Scientist: The target is a winged helix-turn-helix transcriptional regulator from an unclassified Pseudoclavibacter, possibly just one domain of it: MFVQDQTAIELVSETARFIRNARAVSFEATKAGALNVPLSLVLEALLNHGSCRAAQVGEQIGFTPSVLSRHIAELEEHGLVERVADPDDARARIVTITEHGRKRLHESQQLRARRLIDRIGVWDEVQAAEAVQALGLLSDRLERGAAEAPASPPATPSSSAHDARSDDEAQPAGGS

The starting design is a 65-residue minibinder: MITIEEILKSEPYRRYMEARREYFRLARALEDDNGSAATRRYLFGAKIVLDSAKFELRAYVEERR

Structure prediction before any mutation:
């Protein structure tokens, strides 16, 4: 069973459009009080894996040590994470989400869900479940393909035509 | 009304410029090492931080117009 070229082109186009709209929902939730996306990613990684060393979080979400350190420091300052000695290696530090961090992340996820529902409007549980399944299938296929791809000359990940729309459509200075 | 000078001195602008500087540093590093897997991953993370900082700067300016 084969995917026609035109269908593949439509998938790329619709994926880019979906990402742009999903990003807008996340930013609206941040204005309403949700944790911003970088802080949420750190907390989500910690929740999914429990306590772990900072380097493991950075590798998972693609943050350099310096970027990760800044975000962990901000979370720690607000009591959302804590650092403890690794019981197996006293020289290593484990980052752990706190109960306050869990609550804050949950509230942020609820705000994002509310903004999504408000944006979509007329939508029912069957349609929502079908969308979740379709997006999950596509994501699984993309992840499997990346794991099976041969080592190859690098592609520039930030310059893909479909991802490039993330940065310029609403200028802060022009948003008067 | 916020002025350009006030924007350039603001905390959201400072954070945006730090994120932008890091993103372009990684973009150049990716070209120099022919796109290593580690550098590609870091560039993706830096893009996430940059997009968040851009949004926060826009919101800051909009609230003070």
């Amino acid at each position: 069973m084969f995917v026609q070229d035109q269908t593949a082109i439509e998938l790329v186009s619709e994926t880019a459009r979906f990402i742009r709209n999903a990003r807008a929902v996340s930013f609206e939730a941040t204005k309403a009080g949700a944790l911003n996306v970088p802080l949420s990613l750190v907390l989500e990684a910690l929740l999914n894996h429990g306590s772990c060393r900072a380097a493991q979080v950075g590798e998972q979400i693609g943050f350099t040590p310096s970027v990760l350190s800044r975000h962990i420091a901000e979370l720690e300052e607000h009591g959302l994470v804590e650092r403890v000695a690794d019981p197996d290696d006293a020289r290593a530090r484990i980052v752990t989400i706190t109960e306050h961090g869990r609550k804050r992340l949950h509230e942020s996820q609820q705000l994002r869900a509310r903004r999504l529902i408000d944006r979509i409007g007329v939508w029912d549980e069957v349609q929502a479940a079908e969308a979740v399944q379709a997006l999950g299938l596509l994501s699984d296929r993309l992840e499997r393909g990346a794991a099976e791809a041969p080592a190859s000359p690098p592609a520039t990940p930030s310059s893909s035509a479909h991802d490039a729309r993330s940065d310029d459509e609403a200028q802060p200075a022009g948003g008067s | 009304m916020i002025t350009i000078e006030e924007i350039l001195k603001s905390e959201p602008y400072r954070r945006y410029m730090e994120a932008r500087r890091e993103y372009f540093r990684l973009a150049r590093a990716l070209e120099d090492d022919n796109g290593s897997a580690a550098t590609r991953r870091y560039l993706f993370g830096a893009k996430i931080v940059l997009d968040s900082a851009k949004f926060e700067l826009r919101a800051y300016v909009e609230e003070r117009r």

Where do they meet?

Colleague: Mostly along the binder's third helix, which lies across target residues including Arg23, Phe27, Pro38, Leu41 and His71, and the loop from Gly62 to Thr64. Its second helix reaches target Thr64 and Val67. Every structure and binding outcome here is a computer prediction, not a measurement. Each candidate is compared with the baseline, the best design so far.

Scientist: Is binding lower or higher after Leu30Val, in the binder's second helix?

Colleague: Neither; it is predicted to be essentially the same. Leu30 has no stable contact with the target. The valine version cannot be placed reliably, so its contacts are unknown. The baseline stays.

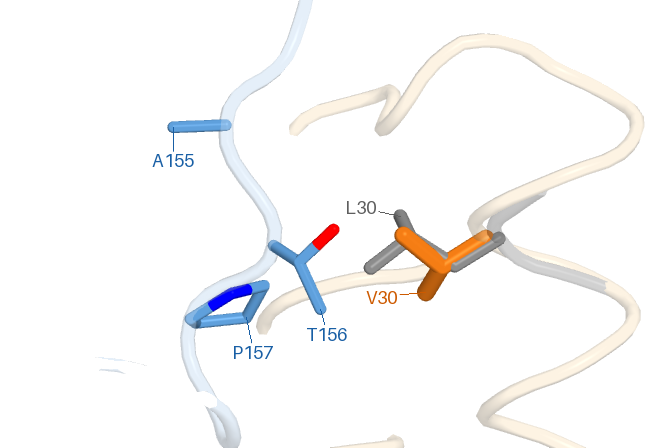
Leu30Val overlaid on the earlier pose near target Ala155, Thr156 and Pro157, with the old side chain gray, the new one orange and target residues blue. These views use one predicted model apiece and draw its polar contacts as dashes; only those that persist from model to model count as bonds in the text.

Scientist: Does Gly45Lys, in the third helix, make this a better binder?

Colleague: No, a worse one in the prediction, so it is dropped. Gly45 just grazes target Ile61, Gly62 and Phe63. With lysine there is no dependable pose, but a long, charged side chain plausibly has no room where the helix passes so close to the target.

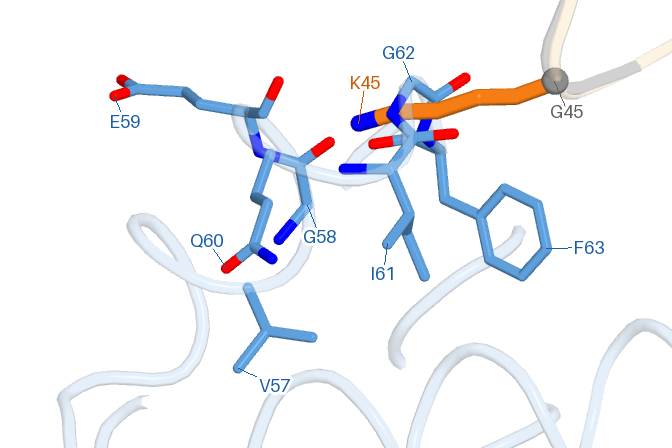
Gly45Lys overlaid on the earlier pose beside target Ile61, Gly62 and Phe63.

Scientist: Suppose I say Arg41His, one turn earlier, would impair recognition of the target. True?

Colleague: Not true; recognition is predicted to improve. Arg41 hydrogen-bonds to the backbone of target Glu59 and rests against Gly62. Histidine keeps both contacts and adds a hydrogen bond to the Gly62 backbone as the pose shifts. A compact polar ring seems to suit this exposed backbone. This becomes the baseline.

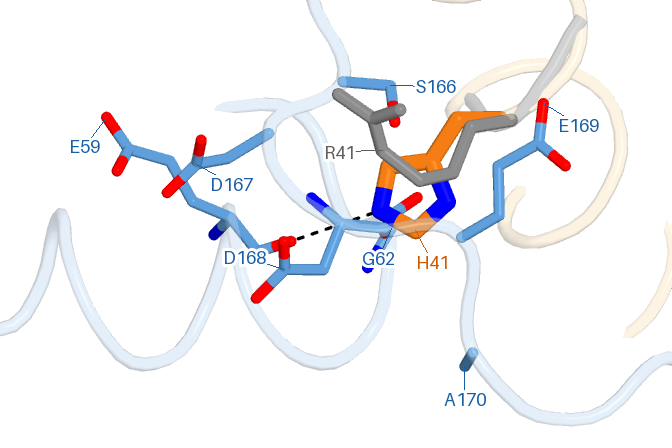
Arg41His near target Glu59 and Gly62, with the old binder overlaid on the new pose.

Scientist: Does binding go down or up with Val49Thr, midway along that helix?

Colleague: Predicted binding goes far down. Val49 nestles among target Pro38, Phe63 and His71, and the threonine version has no trustworthy pose. Threonine is nearly the same shape but swaps a methyl for a hydroxyl, probably costly to bury in a largely nonpolar pocket. Valine stays.

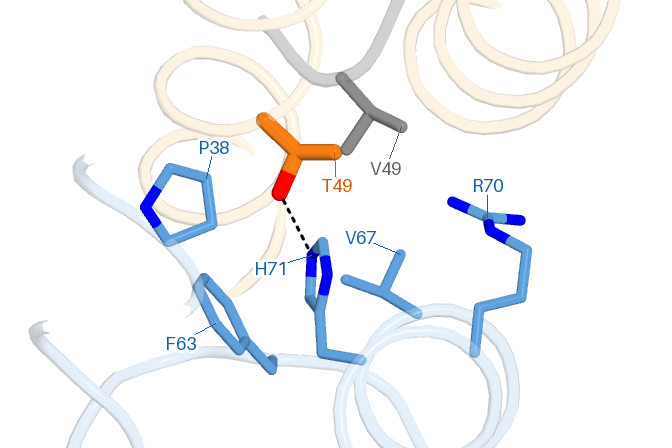
Val49Thr with target Pro38, Phe63 and His71.

Scientist: Is the binder any better with Phe55Asp, further along the helix?

Colleague: Yes, it is predicted to be, and this is the new baseline. Phe55 leans on target Phe27. Aspartate still touches that ring and forms a salt bridge with target Arg23, which likely explains the gain. The pose also shifts, bringing binder Arg25 and Tyr42 against Ala155 and Pro154 in the target's C-terminal tail.

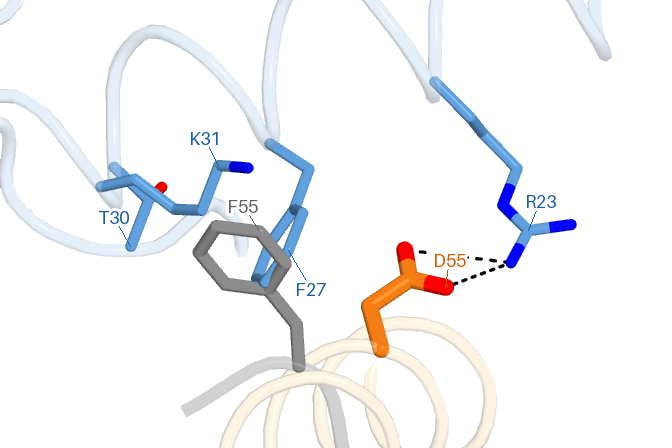
Phe55Asp with target Arg23, Phe27, Thr30 and Lys31.

Scientist: Arg58Asn, late in the third helix, would impair recognition. True?

Colleague: True, the prediction has it impaired, so arginine stays. Arg58 only brushes target Ser176, while asparagine makes no lasting contact. The pose moves and binder Tyr42 loses target Pro154. Those contacts seem too marginal to explain much; asparagine's poor fit to helices may contribute.

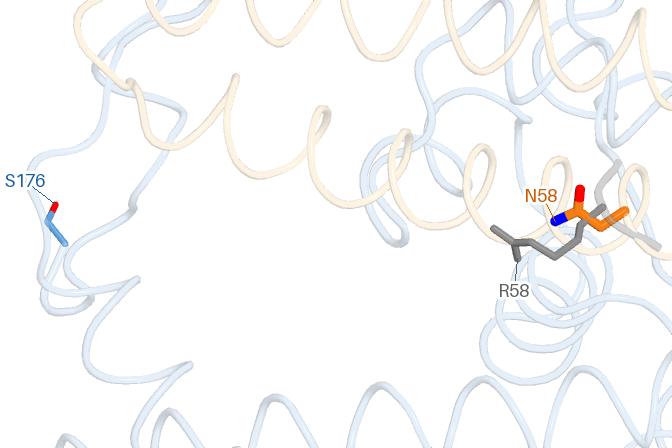
Arg58Asn with target Ser176.

Scientist: And next door, is binding lower or higher after Ala59Ile?

Colleague: Higher, as modelled. Alanine reaches only target Phe27, whereas isoleucine spans Phe27, Thr30 and Lys31, apparently covering nonpolar surface that a methyl leaves open. In the shifted pose, binder Arg58 meets Phe27 and binder Glu62 forms a salt bridge with Lys31. Tyr42 again loses Pro154, so that contact looks dispensable. Ile59 is carried forward.

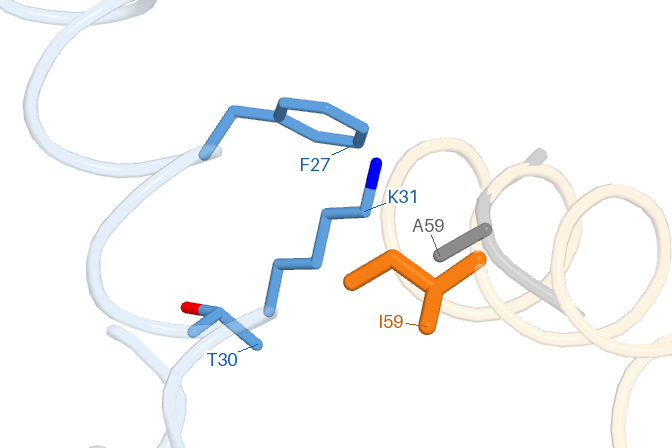
Ala59Ile with target Phe27, Thr30 and Lys31, the old binder overlaid on the new pose.

Scientist: Does Phe24Asn, in the second helix, improve the binder?

Colleague: Yes, computationally it does, and it joins the baseline. Neither residue holds a steady contact with the target. The pose shifts, but the contacts don't account for the gain.

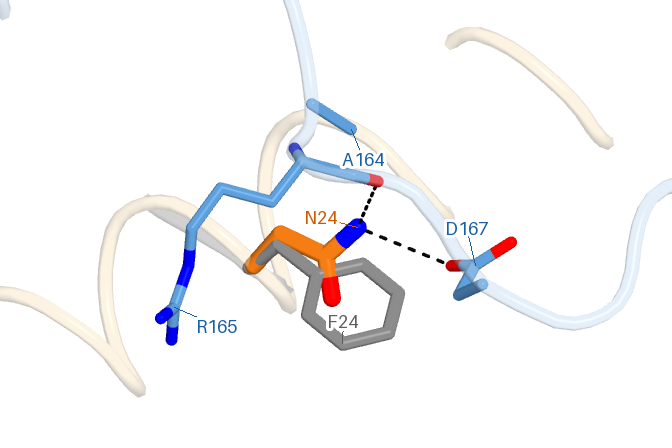
Phe24Asn near target Ala164, Arg165 and Asp167, with the old binder overlaid on the new pose.

Scientist: Arg21Ala+Arg58Val, in the second and third helices, would impair recognition. Is that so?

Colleague: No; recognition is expected to improve, and both are kept. Position 21 is off the interface before and after. Valine lies against target Phe27, as arginine does, and the pose adjusts. A small nonpolar side chain may suit that ring, and removing two positive charges could help near target Arg23 and Lys31, but neither mutation can be credited alone.

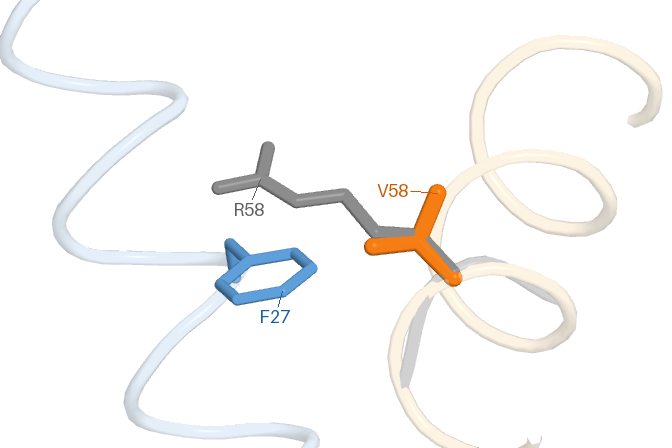
Arg58Val with target Phe27, the old binder overlaid on the new pose.

Scientist: Which way does binding move with Gly35Ser+Ile48Glu, in the loop before the third helix and in the helix itself?

Colleague: Sharply lower in the prediction, so neither is kept. Position 35 stays clear of the target either way. Ile48 sits against target Pro38 and Leu41; glutamate loses both and touches Val37 in an altered pose. Putting a charge on that hydrophobic patch is the likelier cause, though losing a flexible loop glycine could also matter.

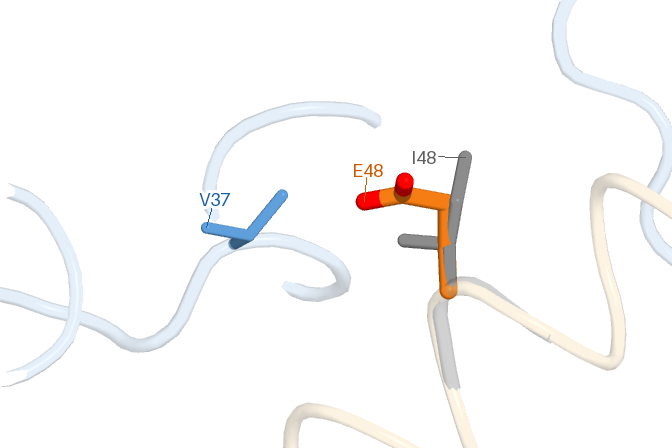
Ile48Glu with target Val37, the old binder overlaid on the new pose.

Scientist: Does Ala38Arg, early in the third helix, make a better binder?

Colleague: No, it is predicted to be no different. Neither side chain settles against the target. Binder Tyr42 picks up a hydrogen bond to target Glu59, with no evident benefit, and the baseline is unchanged.

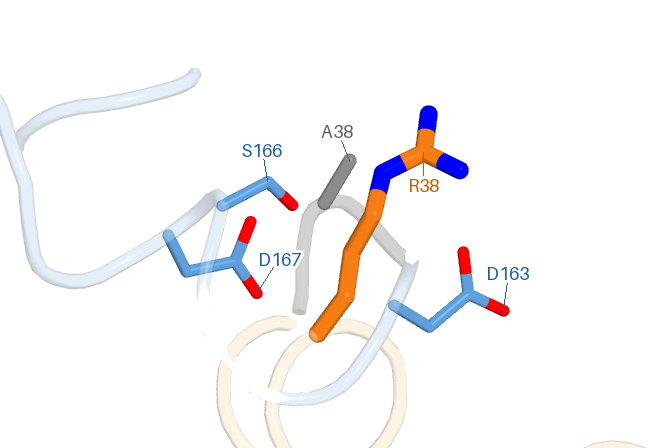
Ala38Arg near target Asp163, Ser166 and Asp167.

Scientist: My claim is that Glu56Lys, in the same helix, would impair recognition. True?

Colleague: True, and severely, according to the prediction. Glu56 lies against target Asn36 and hydrogen-bonds to it. The lysine version cannot be positioned with confidence. Lysine reverses the charge and cannot accept a hydrogen bond as a carboxylate does, which probably breaks this pairing. Glutamate stays.

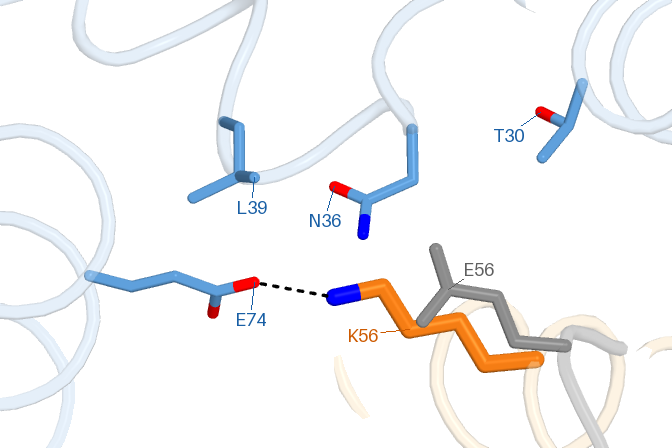
Glu56Lys with target Thr30, Asn36, Leu39 and Glu74.

Scientist: Is binding lower or higher after Glu31Lys, in the second helix?

Colleague: Neither; predicted binding holds about level. This is the same charge reversal, but position 31 has no partner on the target before or after, which presumably makes it tolerable. The pose moves, and the baseline stands.

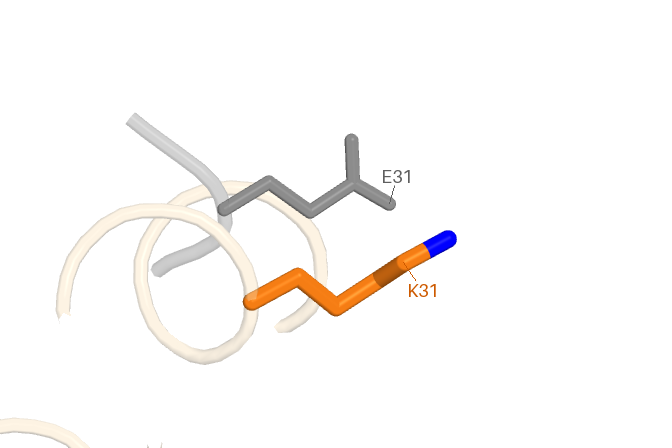
Glu31Lys, with no target residue close enough to show.

Scientist: Would Arg40Leu, early in the third helix, give a better binder?

Colleague: No, a comparable one in the model, so it isn't adopted. Neither residue engages the target. As the pose shifts, binder Arg25 hydrogen-bonds to the backbone of target Ala155 and meets Thr156 and Pro157. That tail, rich in proline, alanine and serine, is probably flexible, so touching it may be worth little.

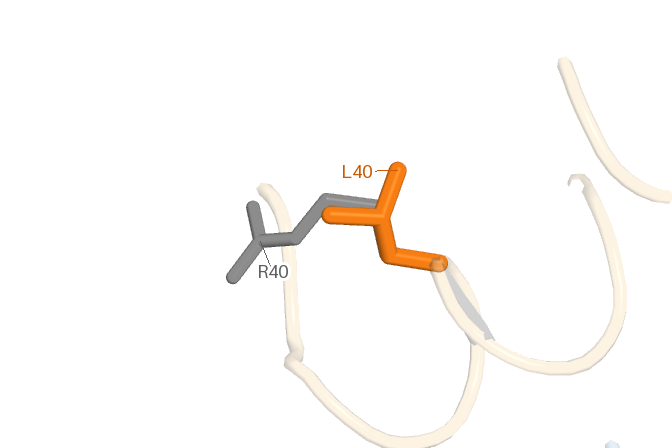
Arg40Leu, with the old binder overlaid on the new pose and no target residue within range.

Scientist: Arg25Tyr+Ala38Arg, in the second and third helices, would impair recognition. True?

Colleague: Not true; predicted recognition stays steady. Arg25 skims target Thr64, and tyrosine gives up even that as the pose changes. Position 38 again makes no firm contact. Since Ala38Arg alone is also neutral, Arg25 seems to contribute little. The baseline remains.

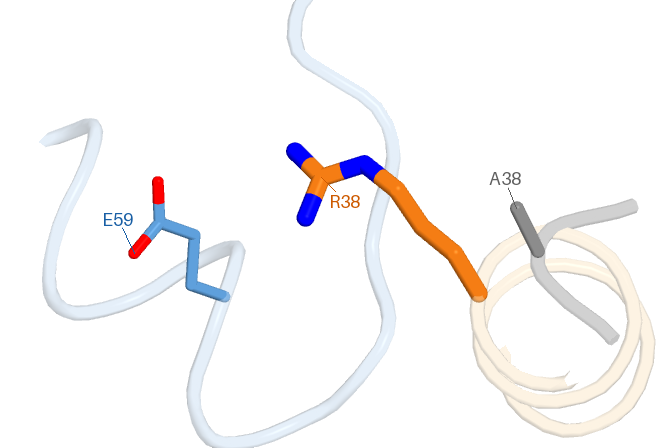
Ala38Arg near target Glu59.

Scientist: Back at position 40, does binding fall or rise with Arg40Ala?

Colleague: It is computed to be much the same, so arginine stays. The pose shifts, but alanine has no regular target contact either. With arginine, leucine and alanine performing alike, this position appears indifferent to size and charge.

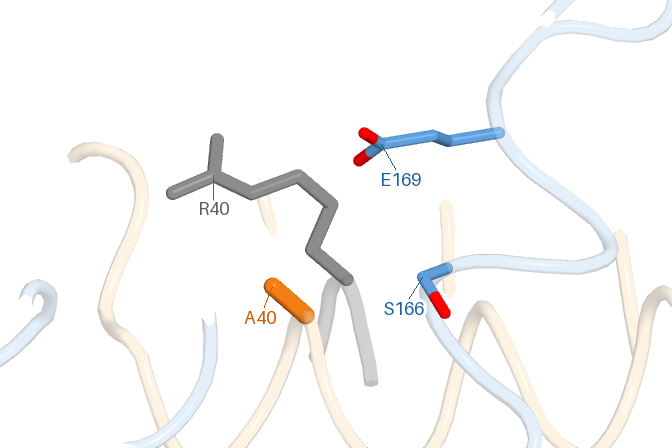
Arg40Ala near target Ser166 and Glu169.

Scientist: Does Arg25Tyr+Ser52Gly, again spanning those two helices, improve the binder?

Colleague: No, it is predicted to be worse, and both are dropped. Tyr25 again loses the faint touch on target Thr64. Ser52 rests on target Pro38, which glycine hardly reaches. In the shifted pose, binder Leu26 also comes away from Thr64, and binder Glu56 no longer lies snugly against target Asn36. Arg25Tyr is tolerated in the earlier pair, so suspicion falls on glycine, which removes a side chain and can loosen a helix, though it isn't tested alone.

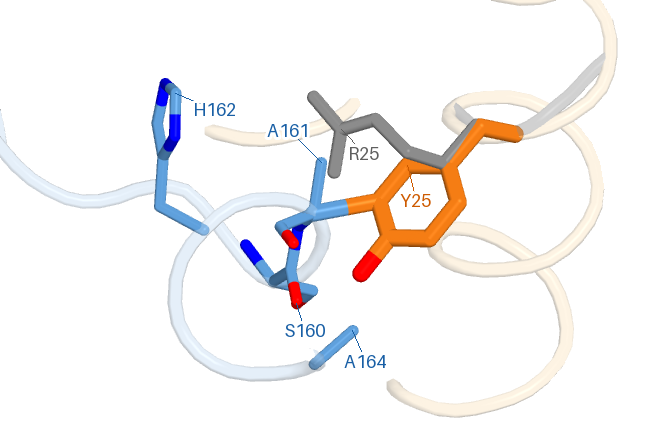
Arg25Tyr near target Ser160, Ala161, His162 and Ala164, with the old binder overlaid on the new pose.

Scientist: Leu30Phe, in the second helix, would impair recognition. True or not?

Colleague: Not true; modelled recognition is about unchanged, and leucine stays. Like leucine, phenylalanine finds no lasting partner. The pose shifts, and binder Arg25 reaches target Ala155 and Pro157 while binder Leu26 meets Pro154. Once more, added tail contacts bring no clear gain.

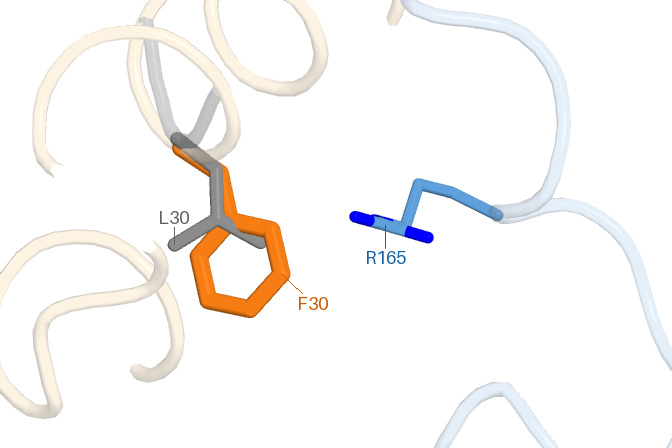
Leu30Phe near target Arg165, with the old binder overlaid on the new pose.

Scientist: Which design comes out best overall?

Colleague: The one carrying Arg21Ala+Phe24Asn+Arg41His+Phe55Asp+Arg58Val+Ala59Ile. It is predicted to bind far better than the start, with a confidently modelled interface.

Its sequence is: MITIEEILKSEPYRRYMEARAEYNRLARALEDDNGSAATRHYLFGAKIVLDSAKDELVIYVEERR

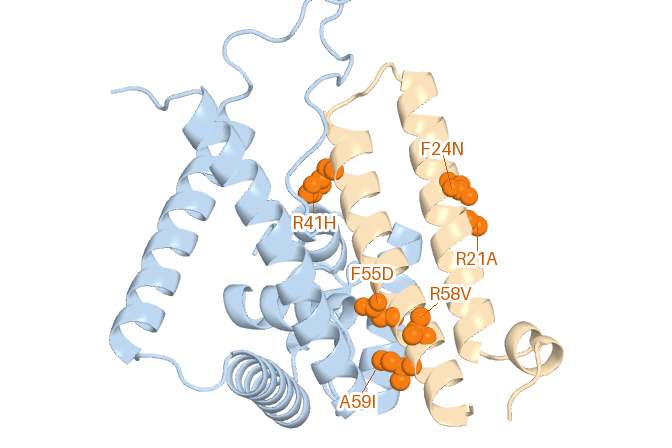
The final complex, with the target pale blue, the binder pale orange and side chains that differ from the start as orange spheres.

Scientist: So what does this target want from a binder?

Colleague: The predictions favor a helix with a nonpolar center and well-matched polar partners around it. Binder Ile48 and Val49 cover the target patch of Pro38, Leu41, Phe63 and His71, with Ser52 also against Pro38. Tiny Gly45 lets the helix approach the target's Gly62 loop, where His41 hydrogen-bonds to the backbone and Tyr42 lies alongside. Further along, nonpolar Val58 and Ile59 meet target Phe27, and Ile59 extends to Thr30 and Lys31.

Acidic side chains are favored where they have partners: binder Asp55 with target Arg23, Glu56 with Asn36, and Glu62 with Lys31. From the second helix, binder Glu22 and Leu26 hold target Thr64 and Arg15 pairs with target Glu74, though none of those is tested by mutation.

The predictions argue against lysine at binder positions 45 and 56, a polar side chain at 49, and probably a charge at 48 or glycine at 52. They show little to gain from the changes tried at 30, 31, 38 and 40, or from reaching for the target's tail.